A flat, greasy loop is awkward to grip. Here it offers a tyrosine ring, prolines and small alanines, with few charges to pair with. Beside it, a helix presents an isoleucine and a lysine, so a binder must fit closely against the loop while also suiting a mixed greasy and charged neighbor.

The target is a HIT domain-containing protein, and the binder is an antibody Fv with a heavy and a light chain. The structures and the verdicts on binding below all come from computation; none was measured.

Target sequence: MKTIFSKIINKEIKADIVYEDDDIIAFKDIYPAAPIHILFVPKKEIQNLAYATEDDLILLGKIQLAIAKVARDLGIDKEGYRVVSNIGDFGGQTVQQMHYHLLGGKKLGTKMD

Starting binder: VH: EVQLVESGGGLVQPGGSLRLSCAASEFDIEEYNMSWVRQAPGKGLEWVSVIARGGTTKYADSVKGRFTISRDSSKNTLYLQMNSLRAEDTAVYYCARLNKDGGLEYWGQGTLVTVSS VL: DIQMTQPPSPLFASVGDRVTITCRASQSIFDFLAWYQQKPGKAPKLLIYKASTLQSGVPSRFSGSGSETEFTLTISSLQPDDFATYYCQQNLQLPTTFGQGTKVEIK

Residues are numbered sequentially along each chain. At the start, heavy N33, V50, A52 and L98 surround target Y31. Light F30 lies against target T3, I4 and K7 on the helix side. This starting design is the first incumbent.

## Heavy G54->L

Heavy G54, in CDR-H2, has no side chain, and its backbone hydrogen-bonds with the backbone of target P32. Leucine adds a bulky greasy group. Is the G54->L mutant a stronger binder than the incumbent?

No, it is predicted to be much weaker, and the incumbent stays. The model finds no placement it trusts for the mutant, so there are no new contacts to read. Probably the added bulk doesn't fit where the chain runs so close to the loop.

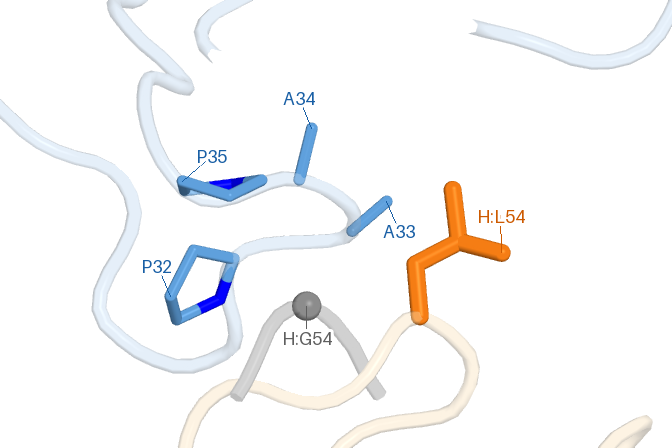
Heavy G54->L, with the old side chain in gray, the new one in orange and target P32, A33, A34 and P35 in blue. Each close-up shows one of several predicted models, with close polar atoms joined by dashes; the description keeps to bonds found in a majority of the models.

## Light F30->V

Light F30, in CDR-L1, touches target T3, I4 and K7. Valine is also greasy, but smaller and not aromatic. What is the impact of F30->V on binding strength?

Predicted binding strength increases by a large margin, and the mutant becomes the incumbent. V30 keeps I4 and K7 but gives up T3. Around it, light F32 now meets I4, light L92 reaches I13, and light E68 forms a salt bridge with K7. A likely reason is that the smaller side chain lets its neighbors come closer.

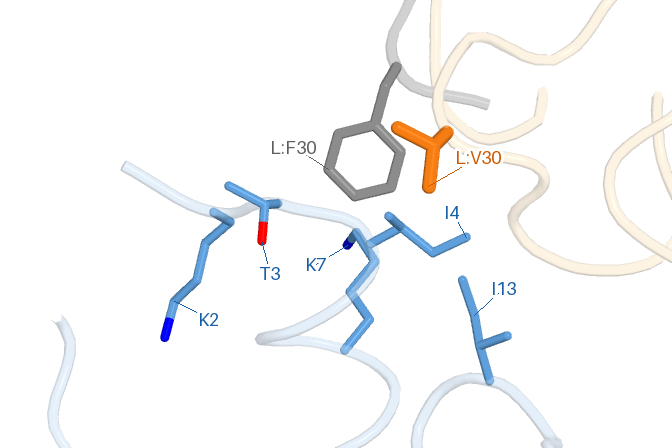
Light F30->V beside target K2, T3, I4, K7 and I13.

## Heavy N33->Y

Heavy N33, in CDR-H1, sits against target Y31. Tyrosine would put a second large ring there. Would the binder bind better or worse after N33->Y?

Much worse, by the prediction, and the incumbent stays. Once more the model has no reliable pose to offer. Crowding is the likely cause, since tyrosine is far larger than asparagine.

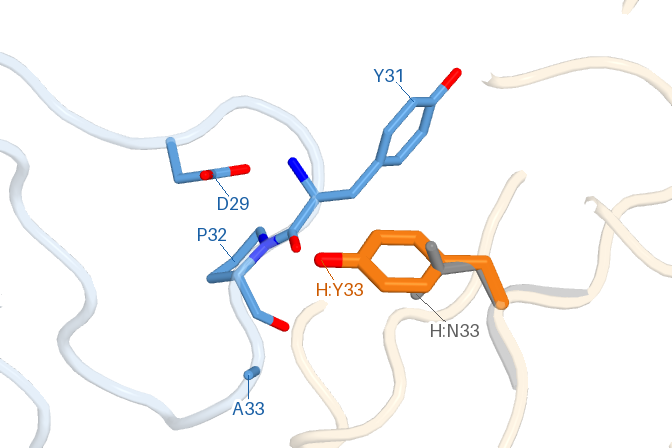
Heavy N33->Y laid onto the earlier design's pose, near target D29, Y31, P32 and A33.

## Heavy D101->Y/G102->R

Heavy D101 and G102 are neighbors in CDR-H3, and neither has a steady contact with the target. The double mutation brings in an aromatic ring and a positive charge. Does it raise, lower or preserve binding?

It is predicted to raise it, and the mutant is the new incumbent. Y101 hydrogen-bonds to target T94 and lies against T94 and V95, while R102 finds no steady partner. Nearby, heavy K100 gains a salt bridge with target D29 and contact with Y31, and light N91 hydrogen-bonds to Y31. Y101's new contacts may well help, but the two mutations are never tested apart.

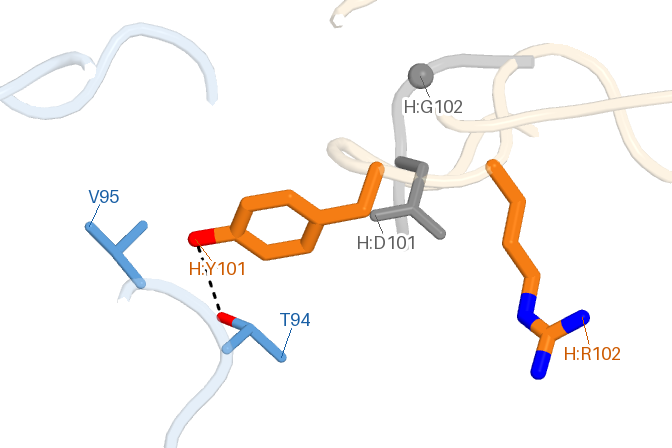
Heavy D101->Y/G102->R near target T94 and V95.

## Heavy R53->A/Y101->E and light V30->S

Heavy R53, in CDR-H2, rests against target A33. Heavy Y101 holds T94 and V95, and light V30 touches I4 and K7. All three change at once, to alanine, glutamate and serine. Does this damage binding to the target?

It does: predicted binding suffers, and the incumbent stays. E101 keeps its hydrogen bond to T94 but loses V95. A53 and S30 make only faint contact, and light N91 no longer lies against Y31. Lost greasy contact is a plausible reason, though the blame can't be divided among the three.

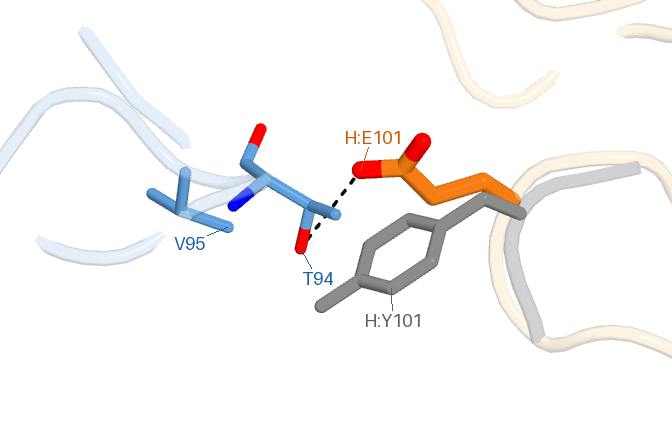
Heavy Y101->E near target T94 and V95.

## Heavy K100->E and light F32->Y

Heavy K100 has its salt bridge with target D29 and touches Y31. Light F32 lies against I4. Glutamate reverses the charge, and tyrosine adds a hydroxyl to the ring. Does the pair help, hurt or do neither?

Neutral, as predicted, so the incumbent stays. E100 still touches Y31 but now sits near D29 with the same charge, and Y32 keeps I4. Heavy Y101 loses V95, and light N91 loses its packing with Y31. The contacts alone would suggest a penalty, so they don't explain this result.

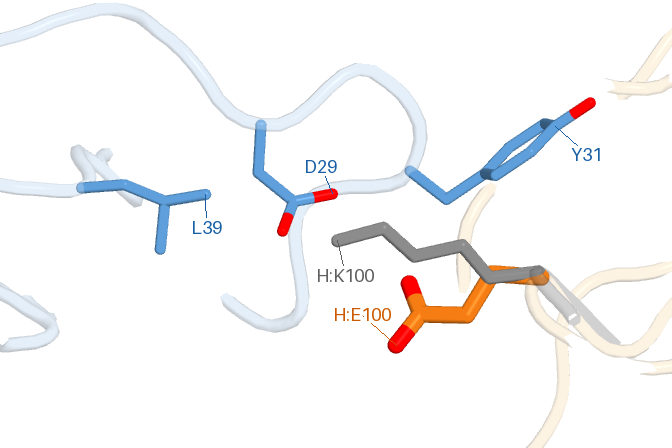
Heavy K100->E near target D29, Y31 and L39.

## Light N91->G

Light N91, in CDR-L3, hydrogen-bonds to target Y31 and lies against it. Glycine removes the whole side chain. Is the N91->G mutant a stronger binder than the incumbent?

No, the two are predicted to be equivalent, and the incumbent stays. G91 has no steady contact with the target. It seems that N91's hydrogen bond adds little here, perhaps because Y31 is already well surrounded.

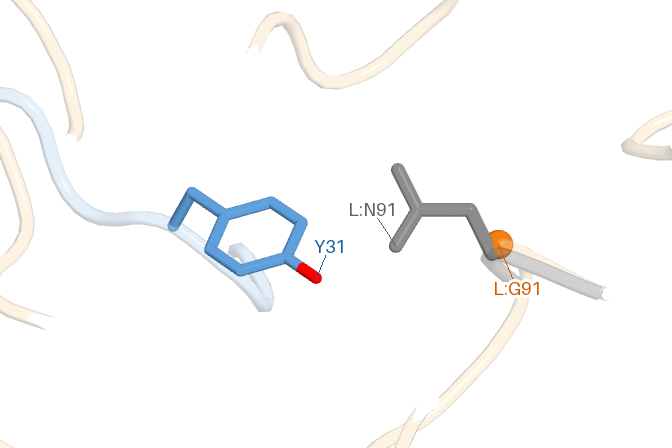
Light N91->G near target Y31.

## Heavy A52->S/G103->A and light F32->Y

Heavy A52 touches target Y31 and P32, heavy G103 touches nothing steadily, and light F32 lies against I4. What do these three mutations do to binding strength together?

It is predicted to increase, and this mutant becomes the incumbent. S52 keeps both neighbors and adds a hydrogen bond from its side chain to the backbone of P32. Y32 keeps I4, and A103 remains without a partner. Heavy R102 now reaches I30 and Y31. Heavy K100 trades D29 and Y31 for T94, and heavy Y101 loses its hydrogen bond to T94. The small polar serine looks well suited to the loop's backbone, but the gain belongs to the trio.

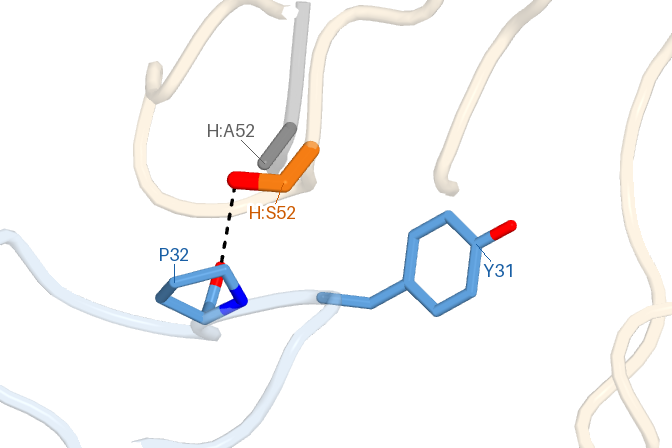
Heavy A52->S near target Y31 and P32.

## Heavy E31->D

Heavy E31, in CDR-H1, has no steady contact. Aspartate keeps the negative charge on a shorter side chain. Would the binder bind better or worse after E31->D?

Neither; it should be about the same, and the incumbent stays. D31 makes no steady contact either, which fits a like-for-like change away from the target.

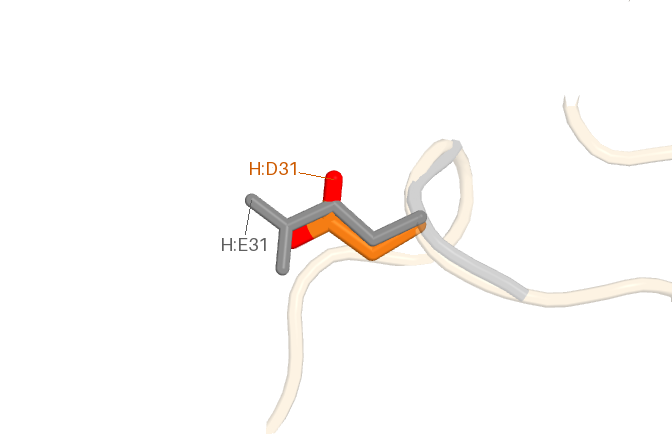
Heavy E31->D, with no target residue close enough to be drawn.

## Heavy L98->N/Y101->F and light L94->E

Heavy L98 lies against target Y31, heavy Y101 against T94, and light L94 only grazes I30 and Y31. They become asparagine, phenylalanine and glutamate. Is binding raised, lowered or preserved?

Lowered, and by a wide margin, in the prediction; the incumbent stays. N98 loses Y31, while F101 keeps T94. E94 gains a hydrogen bond to Y31 and closer contact with it, and heavy K58 hydrogen-bonds to the backbone of I30. These gains evidently don't compensate. Losing L98's greasy contact is one likely cause, but the mutations aren't separated.

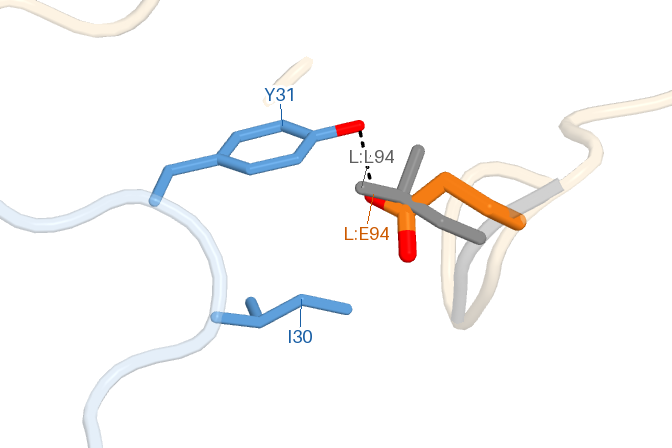
Light L94->E near target I30 and Y31.

## Light I29->V/L92->V

Light I29 has no steady contact, while light L92 touches target I4 and I13. Both become valine, which is greasy but slightly smaller. Does this damage binding?

It doesn't; predicted binding is stable, and the incumbent stays. V92 keeps I4 but loses I13, V29 still touches nothing steadily, and light V30 picks up I4. Greasy character is preserved, which probably explains the tolerance.

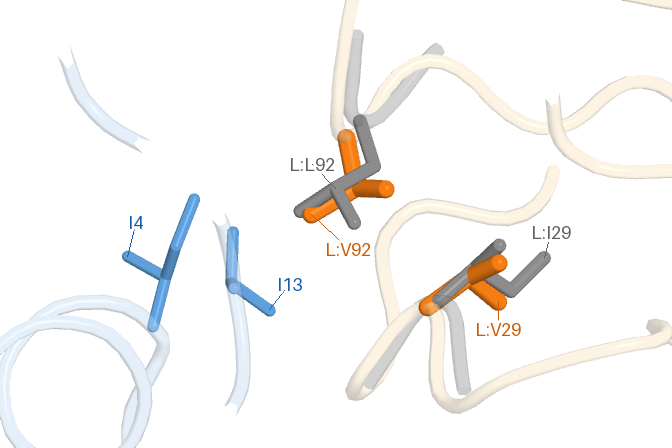
Light I29->V/L92->V near target I4 and I13.

## Heavy E31->D/K100->P

Heavy E31 still has no partner, and heavy K100 now lies against target T94. Proline removes the positive charge and the long side chain. Does the pair help, hurt or do neither?

Neutral again, by prediction, and the incumbent stays. P100 has only a faint touch on T94, and D31 has none. As E31->D also looks neutral alone, K100's contact probably contributes little.

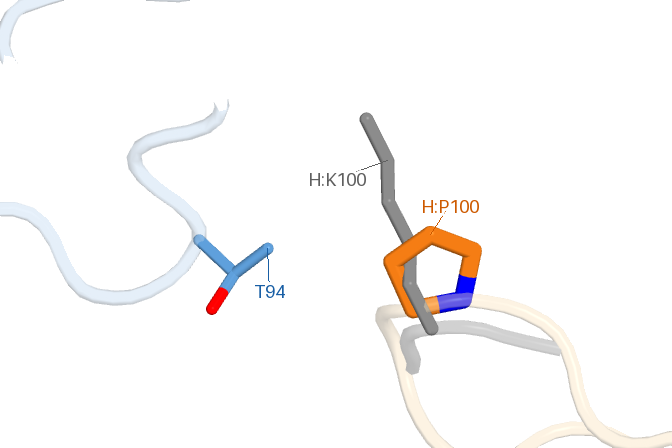
Heavy K100->P near target T94.

## Heavy T56->G

Heavy T56, in CDR-H2, lies against target P32. Glycine leaves that spot empty. Is the T56->G mutant stronger than the incumbent?

No, it is predicted to be equivalent, and the incumbent stays. G56 has no steady contact, and heavy S52 loses its hydrogen bond to the backbone of P32. The contacts would suggest some cost, yet none is predicted.

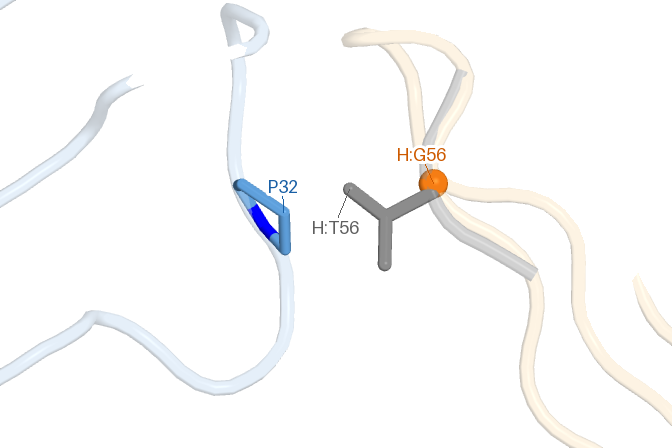
Heavy T56->G near target P32.

## Heavy S52->R

Heavy S52 touches target Y31 and P32 and hydrogen-bonds to the backbone of P32. Arginine is much longer and carries a positive charge. What happens to binding strength?

It decreases, in the prediction, and the incumbent stays. R52 still touches Y31 and P32 and hydrogen-bonds to the backbone of I30 instead. Light V30 gains I4, but heavy V50 loses Y31 and heavy T56 loses P32. The larger side chain probably disturbs its neighbors.

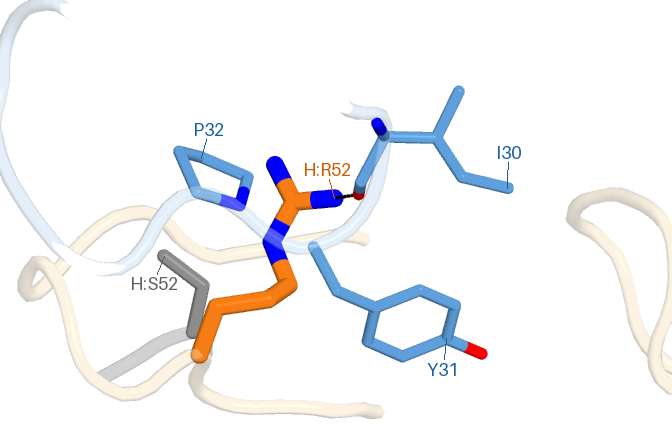
Heavy S52->R near target I30, Y31 and P32.

## Heavy Y101->F and light V30->A

Heavy Y101 lies against target T94, and light V30 against K7. Phenylalanine drops the hydroxyl, and alanine trims the valine. Would the binder bind better or worse?

Worse, apparently, according to the prediction, and the incumbent stays. F101 still meets T94 and A30 still meets K7, so the listed contacts don't explain the drop, and the two mutations can't be told apart.

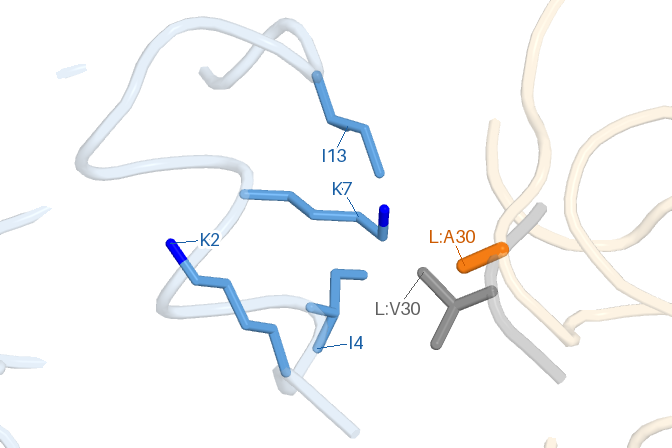
Light V30->A near target K2, I4, K7 and I13.

## The final design

The best design overall is the A52->S/G103->A and F32->Y mutant, which also carries F30->V and D101->Y/G102->R. It is predicted to bind far better than the start, with a confident modelled interface.

Final binder: VH: EVQLVESGGGLVQPGGSLRLSCAASEFDIEEYNMSWVRQAPGKGLEWVSVISRGGTTKYADSVKGRFTISRDSSKNTLYLQMNSLRAEDTAVYYCARLNKYRALEYWGQGTLVTVSS VL: DIQMTQPPSPLFASVGDRVTITCRASQSIVDYLAWYQQKPGKAPKLLIYKASTLQSGVPSRFSGSGSETEFTLTISSLQPDDFATYYCQQNLQLPTTFGQGTKVEIK

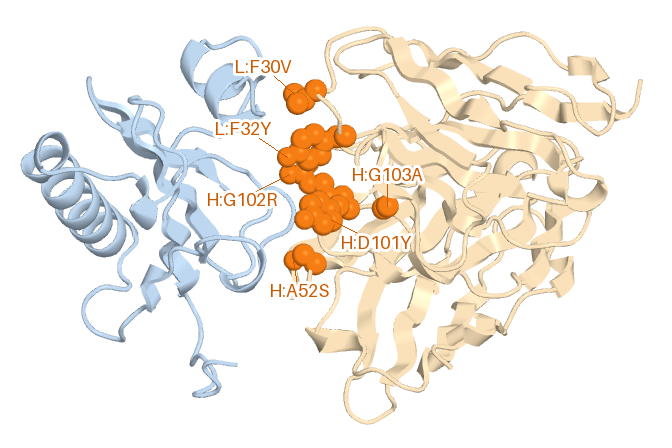
The whole final complex, with the target in pale blue, the binder in pale orange and the side chains that differ from the start as orange spheres.

## What this target wants from a binder

The predictions favor a close fit around target Y31 and P32. At heavy 54 they favor glycine, and at heavy 33 asparagine over tyrosine; bulk at either is best avoided. At heavy 52 a small side chain suits, with serine part of a winning trio and arginine predicted to be worse. A greasy residue at heavy 98 is probably worth keeping, though its loss was tested only alongside other mutations.

Facing the helix, valine at light 30 is strongly favored over phenylalanine. Serine and alanine there appear only in weaker combinations, so the case against them is suggestive. Light 92 seems content with leucine or valine, and light 32 with an aromatic ring.

At heavy 101, tyrosine arrives with a gain, and glutamate and phenylalanine appear only in losing combinations, so keeping tyrosine is the cautious choice. Heavy 53 is less certain, since its arginine was removed only in a losing trio.

Other positions look forgiving: heavy 31, heavy 56 and light 91 tolerate the single mutations tried, and heavy 100 seems to accept varied side chains. The broader lesson is that a listed contact isn't always one that the predicted binding depends on.